Antibody recognition of a Streptomyces treble clef zinc finger

An arginine on a strand of the target, with a leucine and a loop proline nearby, set a positive charge beside nonpolar surface. The target was a treble clef zinc finger domain-containing protein from Streptomyces nodosus, and the binder was an antibody Fv.

Target: MCGRTRSGNSRATPKPGRSLADLFPHVAAIWHPTLNGEVTPADVNPGSNKDRWWLCPRCRRAFLSTPHNRKRAALLCRSCSLS

Starting Fv: VH: QVQLPESGPRLVKPSETLSLTCSVSGESINTPGHFWTWIRQHPGKGLEWIGNILSFIIADYSPSLKTRLTISIDTSKNQFYLRLNSATAADTAVYYCARDVMILVSSRSNGFAIDVWGQGTTVTVSS VL: DIVMTQSPLSLPVTPGEPASISCRSSQSLLDSDGITNLDWYLQKPGQSPQLLIYLVSNRASGVPDRFSGSGSGTYFTLKISRVEAEDVGVYYCMQFLKGPYTFGQGTKVEIK

This is the structural model for those sequences.
Amino acid sequence: MCGRTRSGNSRATPKPGRSLADLFPHVAAIWHPTLNGEVTPADVNPGSNKDRWWLCPRCRRAFLSTPHNRKRAALLCRSCSLS
Amino acid sequence: QVQLPESGPRLVKPSETLSLTCSVSGESINTPGHFWTWIRQHPGKGLEWIGNILSFIIADYSPSLKTRLTISIDTSKNQFYLRLNSATAADTAVYYCARDVMILVSSRSNGFAIDVWGQGTTVTVSS
Amino acid sequence: DIVMTQSPLSLPVTPGEPASISCRSSQSLLDSDGITNLDWYLQKPGQSPQLLIYLVSNRASGVPDRFSGSGSGTYFTLKISRVEAEDVGVYYCMQFLKGPYTFGQGTKVEIK
């Protein structure tokens, strides 16, 4: 595959060893266990800008963010990050 | 069926470190949304939540123990640990490891419950 | 810290009769999503605690329907409609709203 996403499905299945789960296991650990349906951290690219559900490890509330933002941010939700 | 046997020394001298291991079997310790938890029960008293850890990310501790307490995880052994420094007689208790799980109530609302408990191990802090 | 207060602390019961245990929190256990974060645990003699009721009123797997939970805000009740000999032990309420998570003192249920 060349240096860009294949046609048809941008943001498609990550290459082996390149998923969120493979490259950012600490981010994958806060993936919401039930609100993302069948989609797991192994099914998404770390650079994805698609909103996914996460579980704040401090307050335990569900929140929306993208894999891209989560790999760059603290692991807490916005509220817990500001306190 | 998830099982959580505790292990470690049953007798600890004052000022020494209380160290316990919880071996998780039946699931990966990295399962998202599963908080690995320590709870203790002093002789003749009730239950006290000590702290928890989610995978290898963030441990939360009871404020009364925070300065002496470390909870950690070894994912390669599927184990999590309790270390309580500077033990005193007040730390004498039965120690339980436990699994704290998310329970989905609605589309983005959830609660938590402790659904699996270890058998407990008695630790005595005495000279 | 959220203080959980149980009443009574000792509850002698006659088999076949109903029993009721109350639990009061020092602040509301209702979260901003409308979930009330109160659980009940039973510790039978010589055993580890086990989950009995979660989120005020939901029975855990395998818990008989003679157990029921109710309440809201700061006041909660566990009821046993007809006590059986196997129901002896110490009952604990627990709040899961805010760390440090805290238990009530326990209510010891025993056959009189």

All structures and binding effects described here were computed, and none was measured. HC and LC mark the binder's heavy and light chains, each numbered sequentially. Every candidate was built on and compared with the baseline, the best design up to that point.

(1) HC I57T/M102L altered CDR-H2, where I57 lay against target A29 and L75, and CDR-H3, where M102 covered target H32, P33 and T34. The pair was predicted to render the binder more potent and became the baseline. T57 met target P57 and L75, while L102 kept H32 and P33 and exchanged T34 for L55. Leucine against leucine plausibly improved nonpolar packing, but neither mutation was tested alone.

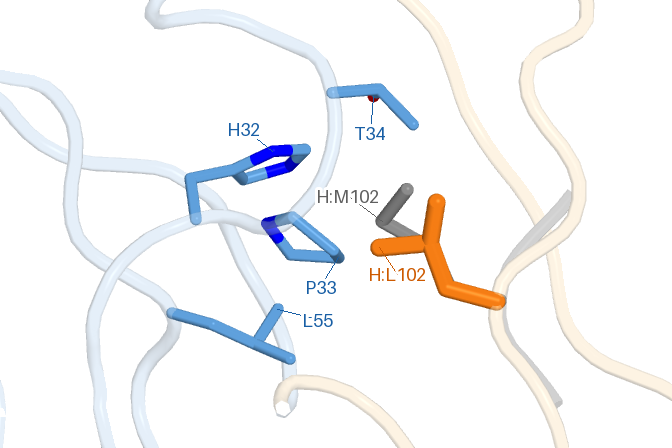
HC M102L beside target H32, P33, T34 and L55, with the old side chain gray, the new one orange and target residues blue. The close-ups each come from a single predicted structure, whose polar contacts are dashed; some don't hold up in repeat predictions, and the text doesn't count them.

(2) HC F35E replaced a CDR-H1 ring that rested on target L55, P57 and R60. Predicted binding of this mutant was greatly diminished, and the baseline stood. No reliable pose emerged. Although glutamate can pair with arginine, it probably could not replace a ring against leucine and proline, where a charge would be costly to bury.

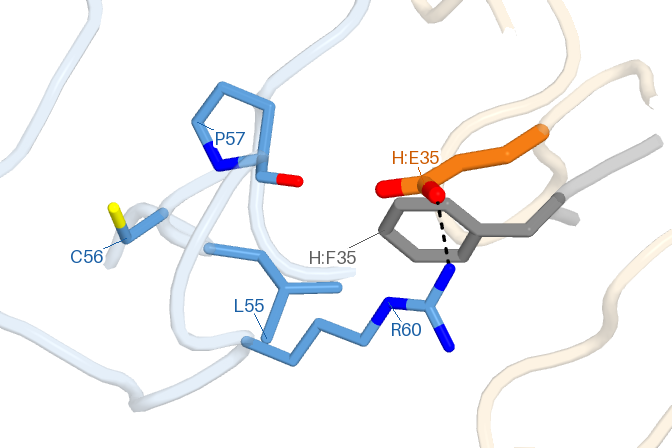
HC F35E with target L55, C56, P57 and R60.

(3) HC P32L changed a CDR-H1 proline that touched only target P33. With this mutation, affinity was expected to increase, and the candidate became the baseline. L32 reached target A29 and W31 as well as P33. Elsewhere, HC N110 gained a hydrogen bond to the target R60 backbone, and HC T57 left target P57. The longer side chain probably filled nonpolar surface beyond proline's reach.

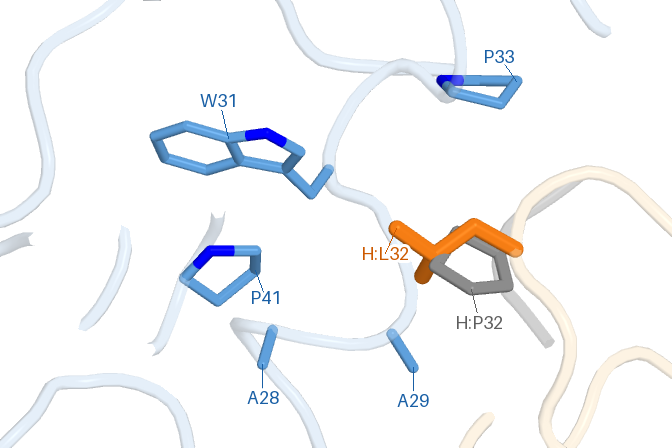
HC P32L with target A28, A29, W31, P33 and P41.

(4) HC F35G/F112W removed the ring lying on target L55, P57 and R60 and enlarged a CDR-H3 ring that also met L55 and R60. The pair rendered the binder less potent in the prediction and was dropped. G35 made no lasting contact, and HC N52 lost its hydrogen bond to target R60. W112 kept the old contacts and bonded to the R60 backbone, while LC F96 settled against R60. These gains apparently failed to offset the losses.

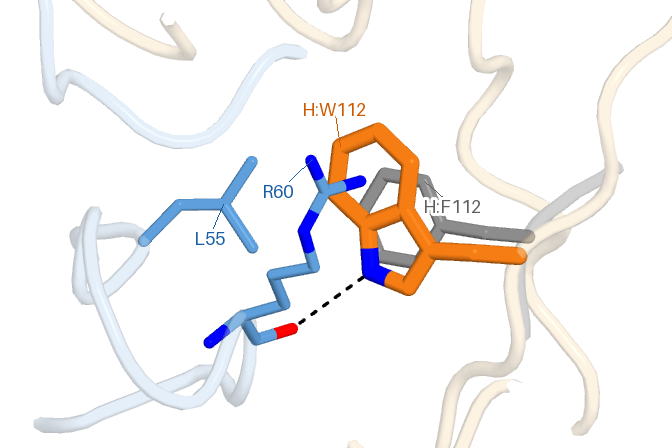
HC F112W with target L55 and R60.

(5) LC F96L changed a CDR-L3 residue that only grazed target R60. The mutant showed enhanced binding in the model and became the baseline. L96 likewise only grazed R60, so the contacts did not explain the gain.

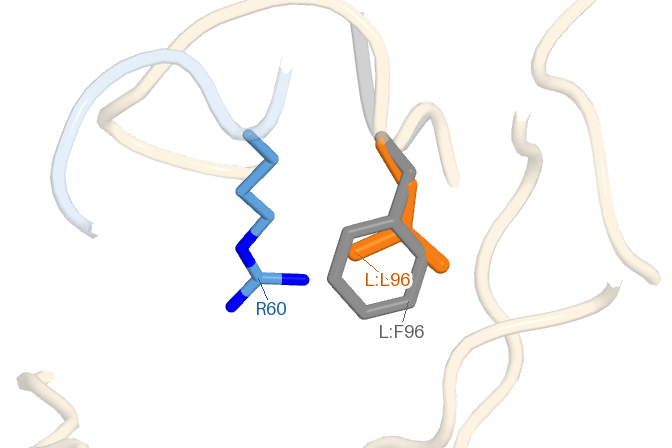
LC F96L with target R60.

(6) HC F35S/F112W placed serine at the position covering target L55, P57 and R60, and tryptophan at the one meeting L55 and R60. Affinity was predicted to decrease, and the baseline was retained. S35 scarcely reached R60, while W112 again added a bond to its backbone. HC I58 gained target P57, and LC D31 formed a salt bridge with target R61, but HC N52, F56 and L102 lost interactions with target R60, H26 and H32, respectively. As with glycine, the missing ring was a likely cause, though W112 was never assessed alone.

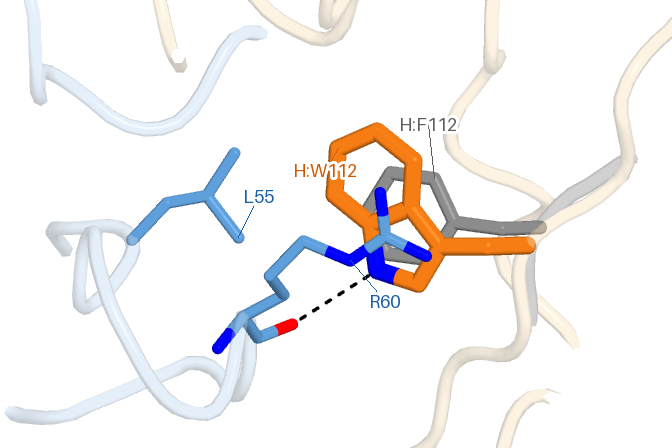
HC F112W with target L55 and R60.

(7) HC F35Y/R108L added a hydroxyl to the ring on target L55, P57 and R60 and replaced a CDR-H3 arginine lying against target W53. The mutations were predicted to make the binder less potent and were discarded. Y35 bonded to the P57 backbone and still packed against P57 and R60, but both it and HC F112 lost L55. L108 merely brushed target L35. The HC N52 bond to target R60 and the HC L104 contact with target T34 also disappeared. Uncovering L55 or losing the arginine-tryptophan contact could have been responsible.

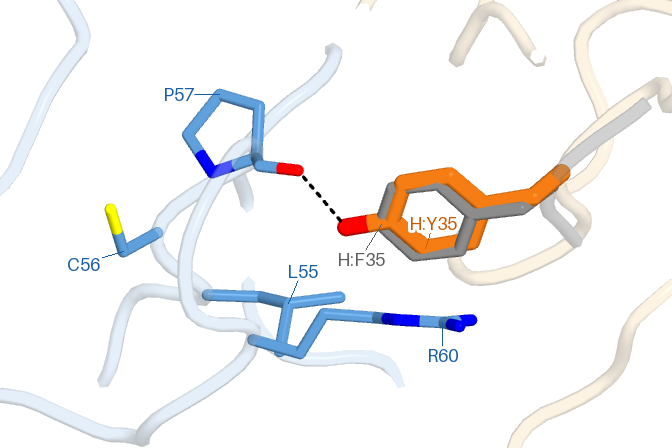
HC F35Y with target L55, C56, P57 and R60.

(8) HC N52E/LC D33W changed a CDR-H2 asparagine hydrogen-bonded to target R60 and a CDR-L1 aspartate that by then had no stable contact. For this mutant, computed binding was sharply diminished, and the baseline stood. The complex could not be placed with confidence. A longer acid might have crowded the groups around R60, or tryptophan might have obstructed the approach, but the effects could not be separated.

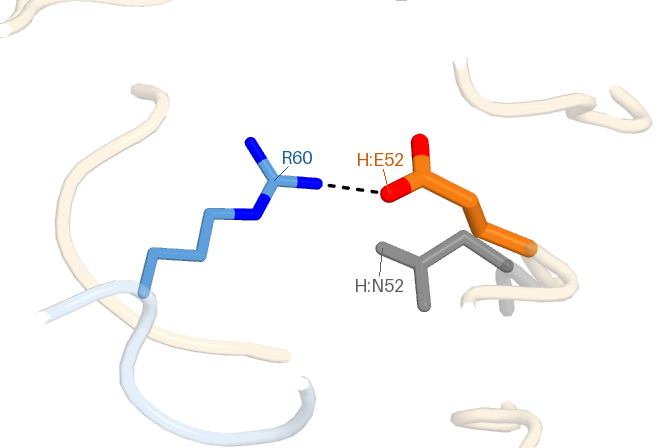
HC N52E with target R60.

(9) HC F56Q/N110L replaced a CDR-H2 ring on target P25, H26 and A29, at a position with a backbone hydrogen bond to H26, and a CDR-H3 asparagine then bonded to target H32. Affinity was expected to stay about the same, and the baseline was kept. Q56 only skimmed that helical surface, while L110 packed against target L35. HC T57 gained target A29 and I30, and HC L104 lost T34. New nonpolar contacts may have balanced the losses.

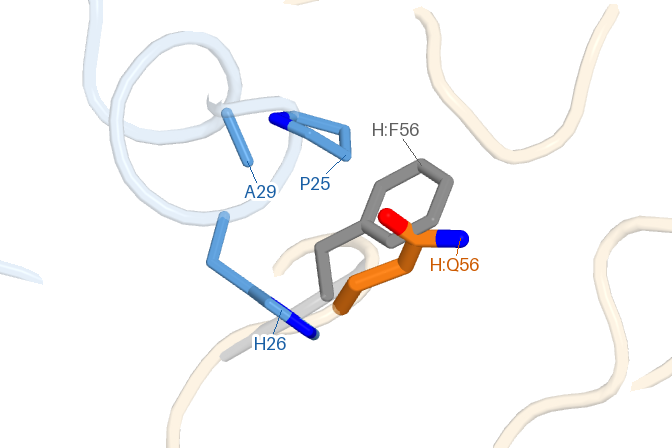
HC F56Q with target P25, H26 and A29.

(10) HC L54D/F112Y changed a CDR-H2 leucine lightly touching target A29, I30 and P57, and the ring on target L55 and R60. The pair rendered the binder far less potent in the model and was not kept. No dependable pose was found. Aspartate facing nonpolar residues would lose hydration without finding a partner, a plausible cause, although the tyrosine could also have contributed.

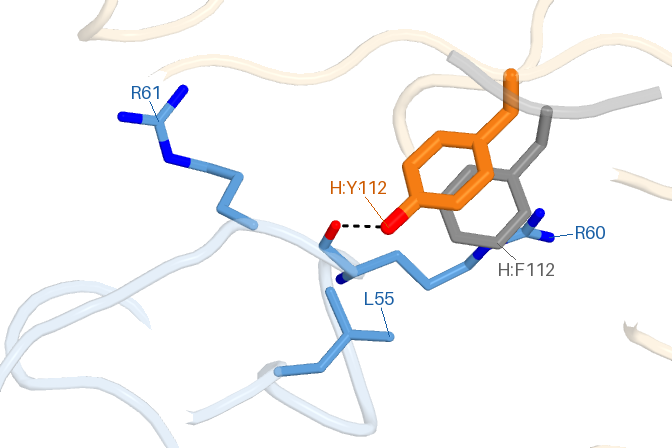
HC F112Y with target L55, R60 and R61.

(11) LC Y101F removed the hydroxyl from a CDR-L3 tyrosine that both packed against and hydrogen-bonded to target R60. Predicted binding of the mutant was essentially preserved, and the baseline did not change. F101 kept the packing without the bond, and HC F56 lost target A29. The hydroxyl therefore seemed to add little net benefit.

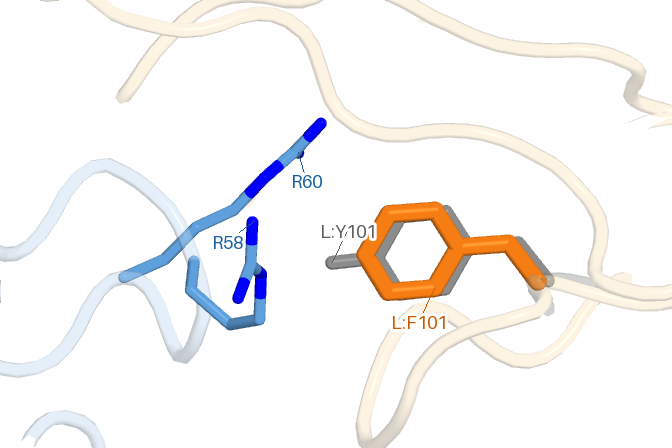
LC Y101F with target R58 and R60.

(12) HC L32P/D100E restored proline where leucine covered target A29, W31 and P33, and lengthened the CDR-H3 aspartate salt-bridged to target R60. With these mutations, predicted affinity fell steeply, and the baseline stood. P32 touched only P33. E100 kept the salt bridge, but HC N52 lost its bond to R60 and HC F112 lost target L55. Reversing the gain of candidate 3 probably accounted for part of the decline, and the longer acid may also have displaced its neighbors.

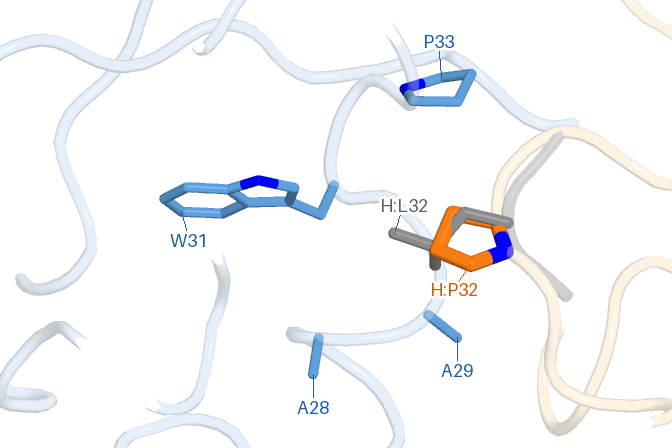
HC L32P with target A28, A29, W31 and P33.

(13) HC F56Y/D60N added a hydroxyl to the ring on target P25, H26 and A29 and neutralized a CDR-H2 aspartate salt-bridged to target R58. The pair was predicted to render the binder more potent and became the baseline. Y56 stayed on P25 and H26, without the A29 contact or the backbone bond to H26. N60 hydrogen-bonded to both target R58 and the P57 backbone. HC T57 gained target A29 and I30, and HC I58 gained P57, although HC N52 lost its bond to R60 and HC F112 left L55. An amide can donate a bond to a backbone carbonyl, which may have helped reseat CDR-H2, but the credit could not be divided.

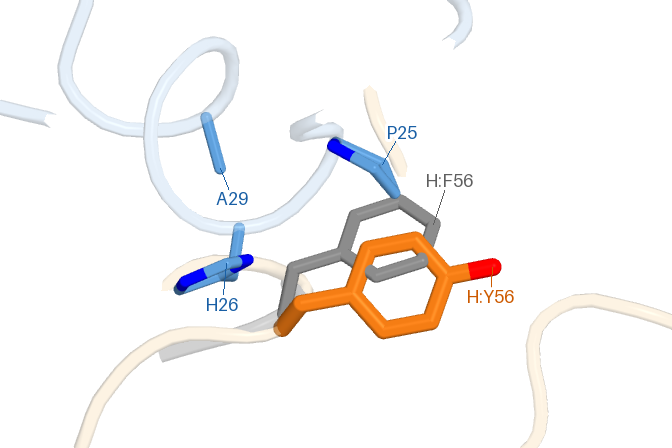
HC F56Y with target P25, H26 and A29.

(14) HC T57Y/D100T enlarged a threonine nestled among target A29, I30, P57 and L75 and replaced the aspartate paired with target R60. Modelled binding of this mutant was greatly diminished, and it was set aside. Y57 lay against target H26 instead, which HC Y56 no longer touched, and HC I58 gained target L75 but lost R58. T100 hardly reached R60. The tyrosine was probably too large for the threonine's niche, and the salt bridge was gone; either could have been costly.

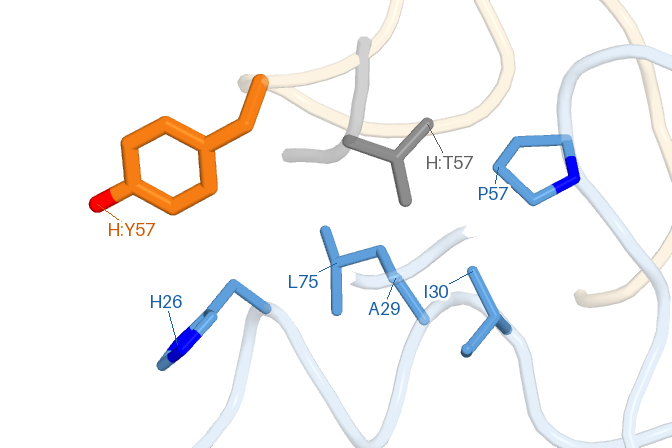
HC T57Y with target H26, A29, I30, P57 and L75.

(15) HC G33V added a side chain at a CDR-H1 glycine in slight contact with target P33 and L55. Affinity was expected to decrease, and the baseline was retained. V33 packed against both residues, but HC T57 lost target A29 and I30, and HC L102 lost H32. The branched side chain may have wedged the neighboring loops away or strained a backbone suited to glycine.

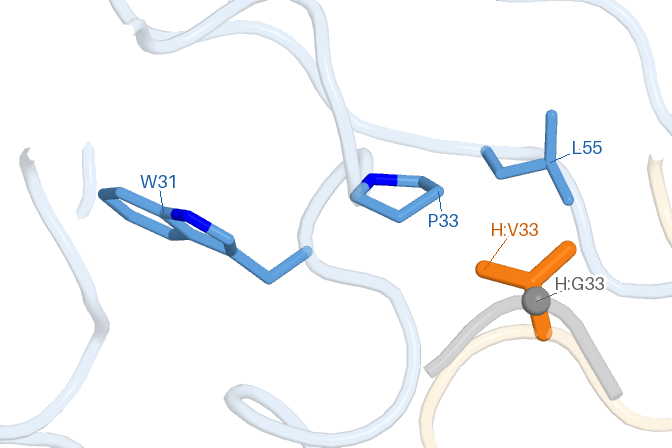
HC G33V with target W31, P33 and L55.

The best design was candidate 13, carrying HC P32L/F56Y/I57T/D60N/M102L and LC F96L. It was predicted to bind far better than the starting Fv, with a confidently modelled interface.

Final Fv: VH: QVQLPESGPRLVKPSETLSLTCSVSGESINTLGHFWTWIRQHPGKGLEWIGNILSYTIANYSPSLKTRLTISIDTSKNQFYLRLNSATAADTAVYYCARDVLILVSSRSNGFAIDVWGQGTTVTVSS VL: DIVMTQSPLSLPVTPGEPASISCRSSQSLLDSDGITNLDWYLQKPGQSPQLLIYLVSNRASGVPDRFSGSGSGTYFTLKISRVEAEDVGVYYCMQLLKGPYTFGQGTKVEIK

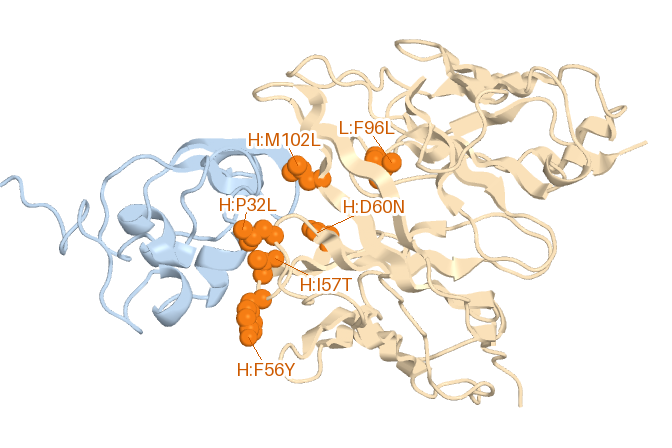
The final complex, with the target pale blue, the binder pale orange and side chains that differ from the start as orange spheres.

The predictions favored phenylalanine at HC 35 across target L55, P57 and R60, with R60 also met by aspartate at HC 100 and rings at HC 112 and LC 101. Leucine at HC 32 suited target A29, W31 and P33. The preferred combinations placed leucine at HC 102 over target H32, P33 and L55, a compact threonine at HC 57 near P57 and L75, tyrosine at HC 56 on P25 and H26, and asparagine at HC 60 beside R58. LC 96 favored leucine for no evident reason, and LC 101 did not need its hydroxyl.

The predictions argued against an acid at HC 35 and valine in place of glycine at HC 33. Less certainly, because the mutations came in pairs, they disfavored small residues or tyrosine at HC 35, acids at HC 52 or 54, tryptophan at LC 33, bulk at HC 57, and replacement of HC D100, R108 or F112. Overall, they favored well-fitted nonpolar side chains around a short acid paired with target R60.